# Side-chain swaps in a minibinder against a RidA family protein

The target was a RidA family protein from Pseudomonadota.

Target sequence: MSTRRSFHLRPEAEKAFGYAQAVRQGDQLHIAGSLSVDEAFQPLYPGQMAAQLREVYATLGRTLEAFDAGFANVVSERIYVTDMDAFLAANSVRLEIYPASGLPATTAVEVRRLAFVECMVEVELVALL

Starting binder sequence: GLEARVTKSSREENYRVLDLEIRDRDTGFRGRAKLTVPDTPANKPVSGQALARREDGDPPSVRFMRATAEVDENGDYRILSARIR

Here is the predicted structure of the unmutated complex.
């Protein structure tokens, strides 16, 4: 039976909303969607897709490192945006993060809104450890 | 520790992007990062987070970092502190 470990980046807020930033079950690390928010869970950089992408991927990187992992461990990536044209125009921000030999299986879709109206992008990952 | 030096600053609407050179003397890590921070008045520290990418020639990888920056009256940015993890 595989062991299960939860990780909370913002324990009080995450418990209040009913989720964990990441859950490891066996060799799989499931990372909840991350948004462009500060330490107090308030939106950062409204309207600014490139800045929001930098914040989101920094948060994902912090989460991976809590499990001694990096972006080379990522096998699946799901990207939810409120403005696909803005995302595609800013895609170079994420292209520099993944090693060329370790690109994840990625899906990007446009959605009507995210949990905060100011947020334009949310990214969830699955990594193998 | 970790040393970070601003090599370029760029303004985008209500925030700044600082291009950084990163050195961690304890681990030997060398890399570059783009740190995004809100606009602030001169001589008021501001903090942000970033991913530091290894320099060319190293295996491709990134490391999470935090940094605090400050701008002077001349518009020049410097890093007051930086941490990996």
């Amino acid at each position: 039976m595989s062991t299960r470990r939860s990780f909370h980046l913002r324990p009080e807020a995450e418990k209040a909303f009913g989720y964990a930033q990441a859950v490891r079950q066996g060799d799989q690390l499931h990372i909840a969607g991350s948004l462009s928010v500060d330490e107090a869970f308030q939106p950062l950089y409204p309207g600014q897709m490139a800045a929001q992408l930098r914040e989101v991927y920094a948060t994902l990187g912090r989460t991976l490192e809590a499990f001694d992992a990096g972006f080379a461990n990522v096998v699946s990536e799901r990207i939810y945006v409120t403005d696909m044209d803005a995302f595609l125009a800013a895609n170079s921000v994420r292209l520099e993060i993944y090693p060329a030999s370790g690109l994840p299986a990625t899906t990007a879709v446009e959605v009507r809104r995210l949990a905060f109206v100011e947020c334009m992008v949310e990214v969830e990952l699955v990594a193998l450890l | 520790g970790l040393e970070a030096r601003v090599t370029k600053s760029s303004r985008e609407e209500n925030y700044r992007v600082l291009d950084l050179e990163i050195r961690d003397r304890d681990t030997g890590f060398r890399g570059r990062a783009k740190l995004t921070v809100p606009d602030t008045p001169a001589n008021k520290p501001v903090s942000g987070q970033a991913l530091a990418r290894r320099e060319d020639g190293d295996p491709p990888s990134v490391r999470f970092m935090r940094a605090t920056a400050e701008v002077d009256e001349n518009g020049d940015y410097r890093i007051l502190s930086a941490r990996i993890r």

All structures and outcomes described here were predicted by computation, and none was measured.

## Glycine in place of Gln49 and Ala50

The mutant with glycine in place of the binder's Gln49 and Ala50 was likely to bind far less avidly than the parent, the best design so far. Both positions lay on strand 4. Gln49 had hydrogen-bonded to target Glu55 and Thr59 and rested against target Ala58, which Ala50 only grazed. No reliable complex emerged, perhaps because glycines both remove side chains and loosen strands.

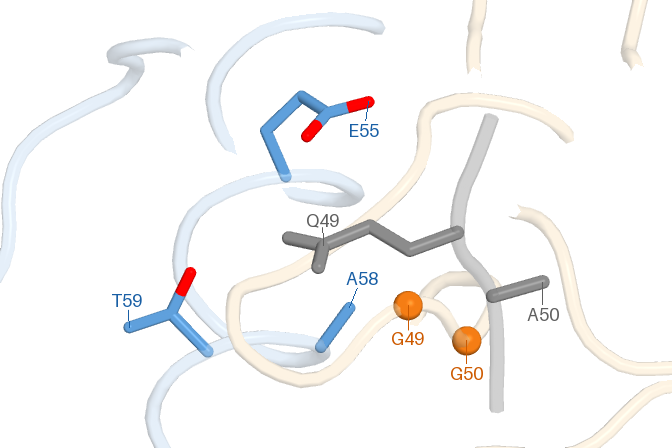
Glycine at binder positions 49 and 50, laid onto the parent's pose near target Glu55, Ala58 and Thr59, with old side chains gray, new ones orange and target residues blue. Dashes in these pictures mark polar contacts in a single prediction; some don't hold up in repeat predictions, and the text doesn't count them.

## Glutamine in place of Glu13, valine in place of Leu51

Given glutamine in place of Glu13 and valine in place of Leu51, the mutant was expected to fall far short of the parent. The binder's loop residue Glu13 had hydrogen-bonded to target Gln48, while Leu51, on strand 4, had nestled against target Tyr57, Ala58, Phe71 and Ile97. The mutant could not be placed with confidence. Valine may have been too short for that hydrophobic patch, although this pair did not isolate it.

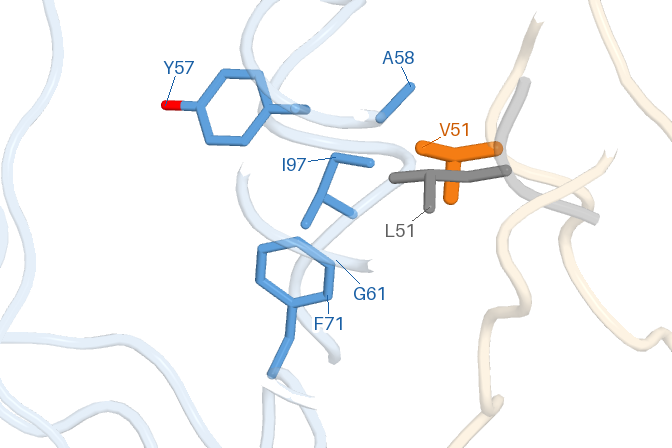
Valine in place of binder Leu51, with target Tyr57, Ala58, Phe71 and Ile97.

## Lysine in place of Arg53, leucine in place of Arg63

Taken together, lysine in place of Arg53 and leucine in place of Arg63 gave weaker predicted binding. The binder's arginines, on strands 4 and 5, had formed salt bridges with target Glu96 and Glu65, respectively. Their replacements scarcely reached those partners: lysine kept the charge with a shorter reach, and leucine had no charge to offer. Either loss could have mattered.

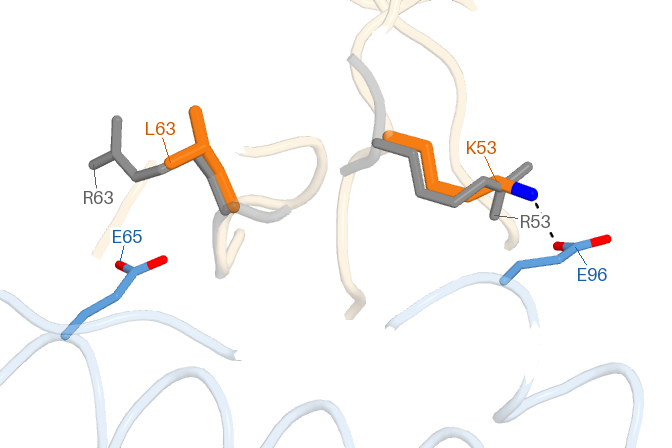
Lysine at binder position 53 and leucine at 63, with target Glu96 and Glu65.

## Tyrosine in place of Arg66

Weaker binding was computed for tyrosine in place of Arg66. On binder strand 5, the arginine had paired with target Glu39 while lying near the like charge of target Arg62. Tyrosine removed that repulsion and hydrogen-bonded to Arg62, but the lost salt bridge was apparently worth more.

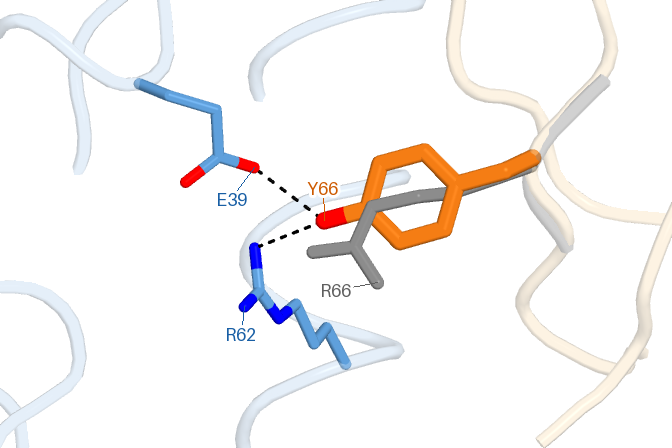
Tyrosine in place of binder Arg66, with target Glu39 and Arg62.

## Tyrosine in place of Arg85

Tyrosine in place of Arg85 yielded a much looser binder in the prediction. The binder's last residue had only brushed target Arg62, Glu65 and Ala66, and tyrosine brushed Glu65 alone. Elsewhere, binder Arg53 traded its salt bridge with target Glu96 for a hydrogen bond to that residue's backbone. These modest changes did not readily explain so large a drop.

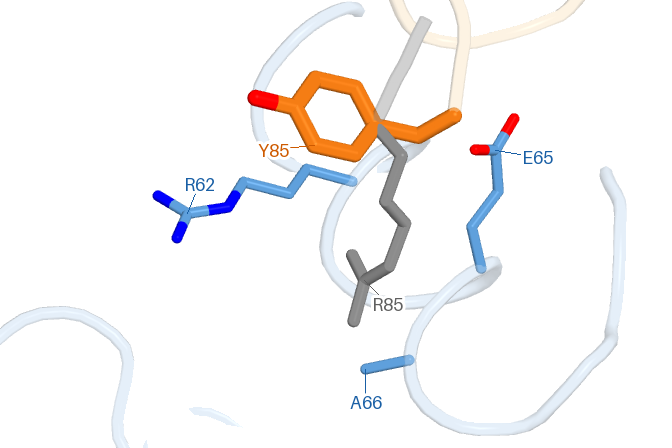
Tyrosine in place of binder Arg85, with target Arg62, Glu65 and Ala66.

## Aspartate in place of Ala50

With aspartate in place of Ala50, the mutant appeared in the model to bind far less tightly. The binder's alanine had made only glancing contact with target Ala58, yet the swap left no dependable pose. Aspartate is charged and poorly suited to β-strands, so it may have disturbed the strand carrying binder Gln49 and Leu51.

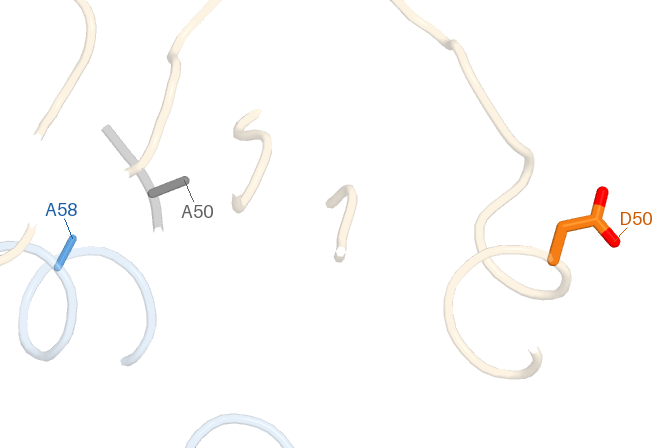
Aspartate in place of binder Ala50, laid onto the parent's pose beside target Ala58.

## Arginine in place of Gln49, leucine in place of Phe64

The mutant with arginine in place of Gln49 and leucine in place of Phe64 was likely to bind far less avidly than the parent. The binder's Phe64, on strand 5, had lain against target Ala58 and Arg62, with a backbone hydrogen bond to target Glu65. No convincing complex formed. Losing the flat ring or disrupting the hydrogen bonds of binder Gln49 could each have contributed.

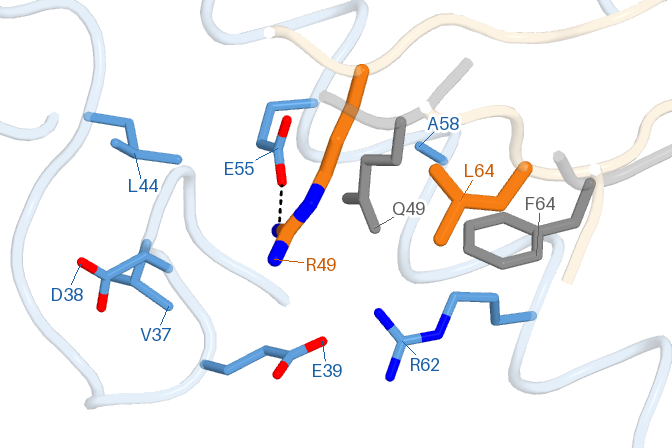
Arginine at binder position 49 and leucine at 64, with target residues including Glu39, Glu55, Ala58 and Arg62.

## Isoleucine in place of Tyr15, tyrosine in place of Phe64

Given isoleucine in place of Tyr15 and tyrosine in place of Phe64, the mutant was expected to surpass the parent, and it became the new parent. On binder strand 2, Ile15 still lay against target Tyr45 and Gln48 but gave up the contact with target Ala51. Tyr64 preserved the phenylalanine's contacts.

Elsewhere, binder Glu12 gained a salt bridge and binder Thr36 a hydrogen bond, both with target Arg54, while binder Asn14 hydrogen-bonded to target Gln48. Binder Arg53 lost its salt bridge. The smaller isoleucine may have let its neighbors settle closer, but neither swap could be credited alone.

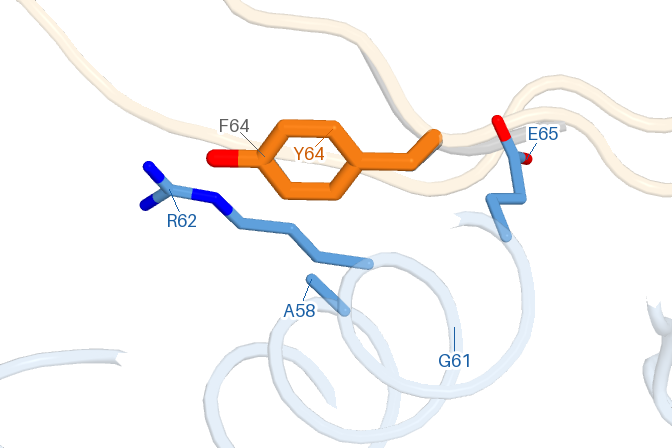
Tyrosine in place of binder Phe64, with target Ala58, Gly61, Arg62 and Glu65.

## Arginine in place of Glu12, asparagine in place of Gln49

Together, arginine in place of Glu12 and asparagine in place of Gln49 were predicted to bind much less tightly than the parent. No trustworthy pose remained. The first swap reversed the charge on binder strand 1 that had paired with target Arg54. The second kept an amide but shortened it, possibly pulling it away from target Glu55 and Thr59.

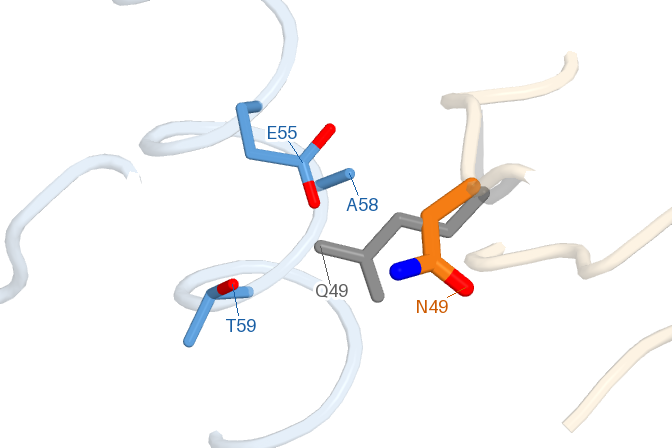
Asparagine in place of binder Gln49, laid onto the parent's pose near target Glu55, Ala58 and Thr59.

## Valine in place of Leu51

Much weaker binding was computed for valine in place of Leu51, this time as a single swap. Valine still met target Ala58 and Ile97 but no longer reached the rings of target Tyr57 and Phe71. Binder Gln49 also lost its hydrogen bond to the backbone of target Glu55, although binder Glu12 gained a backbone hydrogen bond with target Gln48. Hydrophobicity without leucine's reach was apparently insufficient.

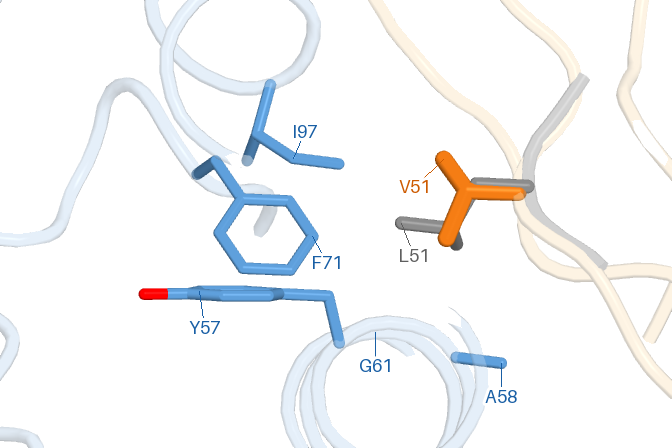
Valine in place of binder Leu51, with target Tyr57, Ala58, Gly61, Phe71 and Ile97.

## Arginine in place of Glu12, lysine in place of Arg63

Arginine in place of Glu12 and lysine in place of Arg63 yielded a far looser predicted binder. Both original binder residues had made salt bridges, with target Arg54 and Glu65, respectively, and the mutant found no settled position. Repulsion between binder Arg12 and target Arg54 was a plausible cause, though the lysine could not be excluded.

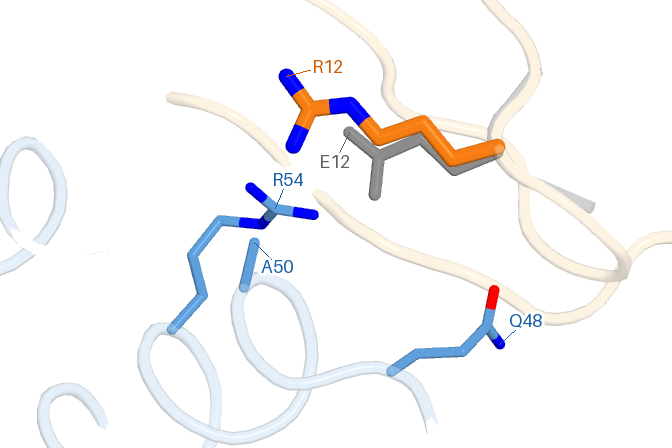
Arginine in place of binder Glu12, laid onto the parent's pose near target Gln48, Ala50 and Arg54.

## Serine in place of Glu12, phenylalanine in place of Pro60

With serine in place of Glu12 and phenylalanine in place of Pro60, modelled binding appeared less tight. The binder's loop proline had touched target Pro99, and phenylalanine extended this contact to target Tyr98. Serine hydrogen-bonded to target Gln48 but gave up the salt bridge with target Arg54. Binder Lys34 came to rest against Arg54, while binder Thr36 lost its hydrogen bond there and binder Glu13 left Gln48. The added contacts seemingly did not repay these losses.

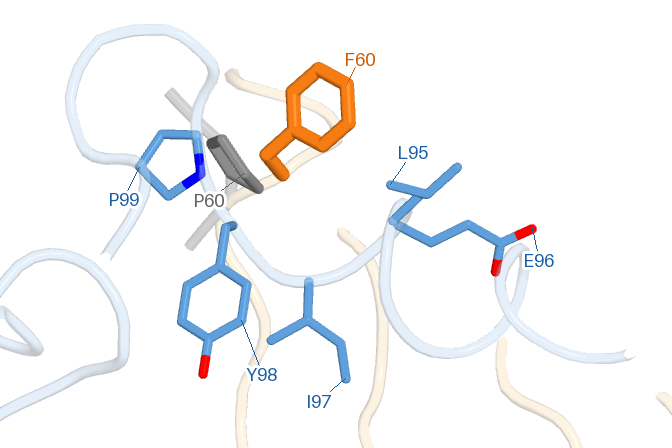
Phenylalanine in place of binder Pro60, with target Ile97, Tyr98 and Pro99.

## Asparagine in place of Gln49, tyrosine in place of Leu51

The mutant with asparagine in place of Gln49 and tyrosine in place of Leu51 was likely to bind far less avidly than the parent. Its placement on the target was uncertain. The shorter amide may have missed target Glu55 and Thr59, or the bulky tyrosine may have crowded the patch around target Tyr57 and Phe71.

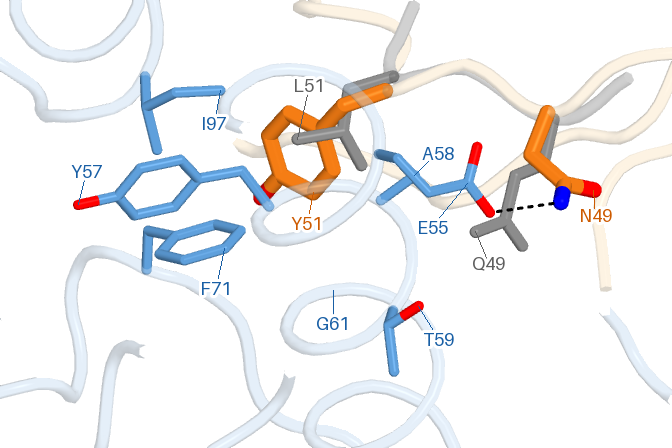
Asparagine at binder position 49 and tyrosine at 51, with target Glu55, Tyr57, Thr59, Phe71 and Ile97.

## Phenylalanine in place of Leu51

Given phenylalanine in place of Leu51, the mutant was expected to fall far below the parent. This swap alone left no credible pose, although the side chain remained hydrophobic. With valine apparently too short and a ring probably too bulky, the patch formed by target Tyr57, Ala58, Phe71 and Ile97 seemed to select for shape.

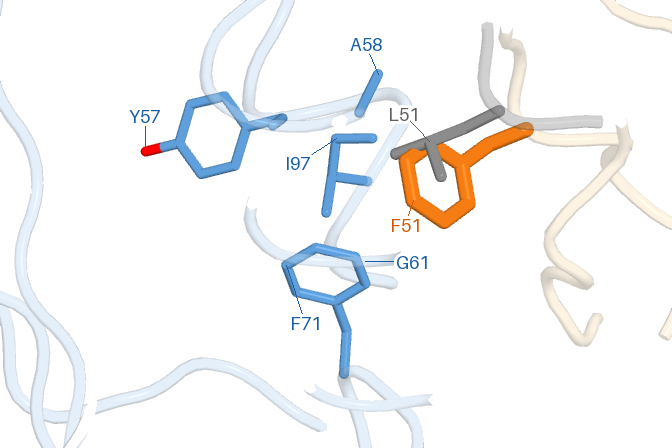
Phenylalanine in place of binder Leu51, with target Tyr57, Ala58, Phe71 and Ile97.

## Tyrosine in place of Glu12

Taken alone, tyrosine in place of Glu12 was predicted to bind less tightly than the parent. It only skimmed target Gln48 and forfeited the salt bridge with target Arg54. As in the serine mutant, binder Thr36 lost its hydrogen bond to Arg54 and binder Lys34 moved against that residue, while binder Glu13 here hydrogen-bonded to Gln48. The recurring pattern suggested that glutamate helped organize this edge of the interface.

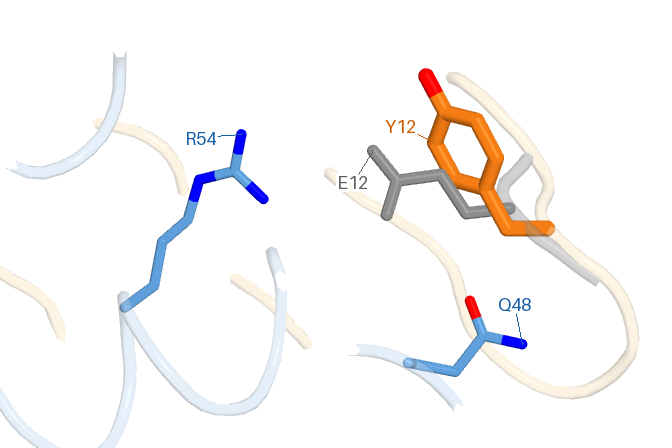
Tyrosine in place of binder Glu12, with target Gln48 and Arg54.

## Phenylalanine in place of Pro60, glutamate in place of Tyr64

Far weaker binding was computed for phenylalanine in place of Pro60 with glutamate in place of Tyr64. No reliable arrangement was found. Because binder Phe60 had earlier been compatible with a bound pose, the glutamate was the likelier cause. It removed the ring lying on target Ala58 and Arg62 and put a negative charge near target Glu65.

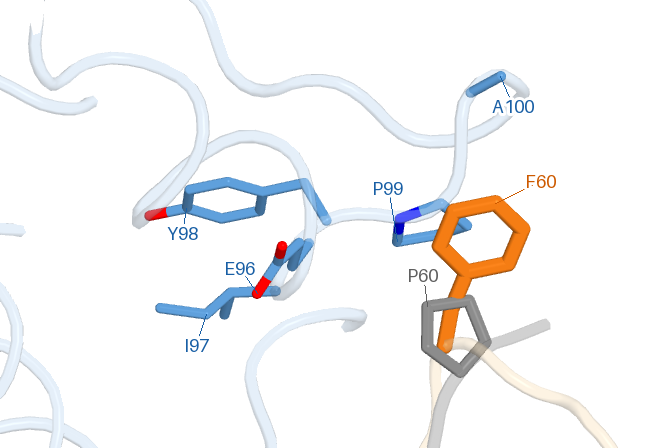
Phenylalanine in place of binder Pro60, laid onto the parent's pose near target Ile97, Tyr98 and Pro99.

## Phenylalanine in place of Ala50

Phenylalanine in place of Ala50 yielded a tighter predicted binder, which became the new parent. Like alanine, it only grazed target Ala58, and binder Glu13 and Asn14 lost their contacts with target Gln48. The contacts therefore did not explain the gain. Phenylalanine favors β-strands, unlike the glycine and aspartate tried here, so it may have steadied the binder's strand 4.

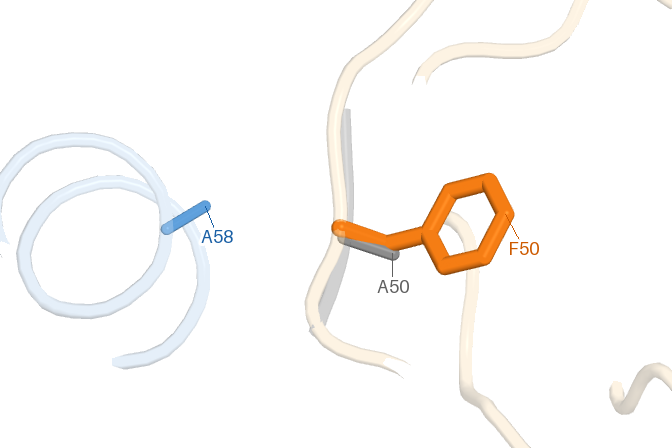
Phenylalanine in place of binder Ala50, beside target Ala58.

## Phenylalanine in place of Ile15, methionine in place of Gln49

With phenylalanine in place of Ile15 and methionine in place of Gln49, the mutant appeared far weaker in modelled binding and had no secure pose. The binder's Ile15 had rested on target Tyr45 and Gln48, where the starting design had accommodated a ring. Suspicion thus fell more on methionine, which could not reproduce glutamine's hydrogen bonds to target Glu55 and Thr59.

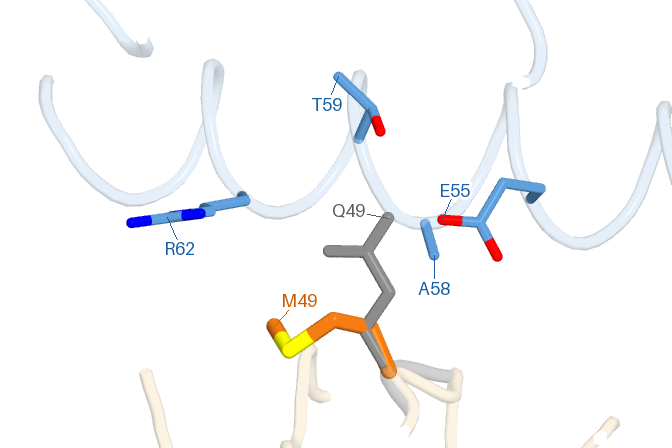
Methionine in place of binder Gln49, laid onto the parent's pose near target Glu55, Ala58, Thr59 and Arg62.

## The final design and the target's preferences

The best design carried isoleucine in place of Tyr15, phenylalanine in place of Ala50 and tyrosine in place of Phe64. It was predicted to bind far better than the starting design, with a confidently modelled interface.

Final binder sequence: GLEARVTKSSREENIRVLDLEIRDRDTGFRGRAKLTVPDTPANKPVSGQFLARREDGDPPSVRYMRATAEVDENGDYRILSARIR

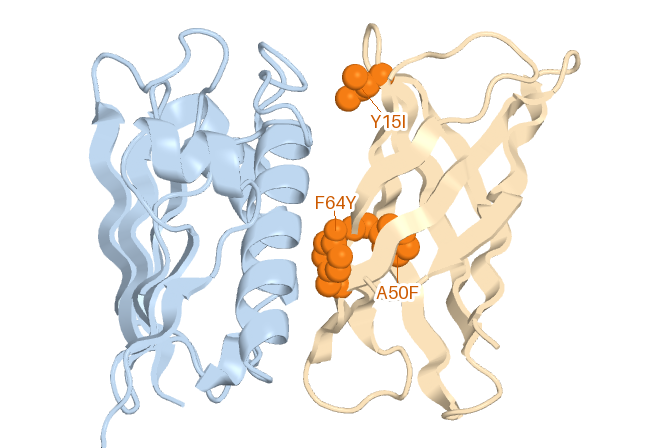
The final complex, with the target pale blue, the binder pale orange and the side chains that differ from the start as orange spheres.

The predictions favored a core built on binder strands 4 and 5. Position 51 called for leucine against target Tyr57, Ala58, Phe71 and Ile97, with binder Val62 sharing that patch; both valine and phenylalanine at 51 fared much worse. Position 49 favored glutamine, hydrogen-bonded to target Glu55 and Thr59, although every replacement was tested alongside another swap. An aromatic ring suited position 64, over target Ala58 and Arg62. Position 50 did best with phenylalanine and poorly with aspartate, despite having little direct contact.

Around this core, the predictions favored binder Ile15 and Thr36 against target Tyr45, binder Pro60 against target Pro99, and arginines at 63 and 66 opposite target Glu65 and Glu39. Glutamate remained the preferred residue at 12, although in the final complex it made a backbone hydrogen bond with target Gln48 rather than the earlier salt bridge. The changes to avoid were resizing binder Leu51, removing the glutamine at 49 or the ring at 64, putting tyrosine at 85, and trading charged side chains at the rim for neutral or oppositely charged ones.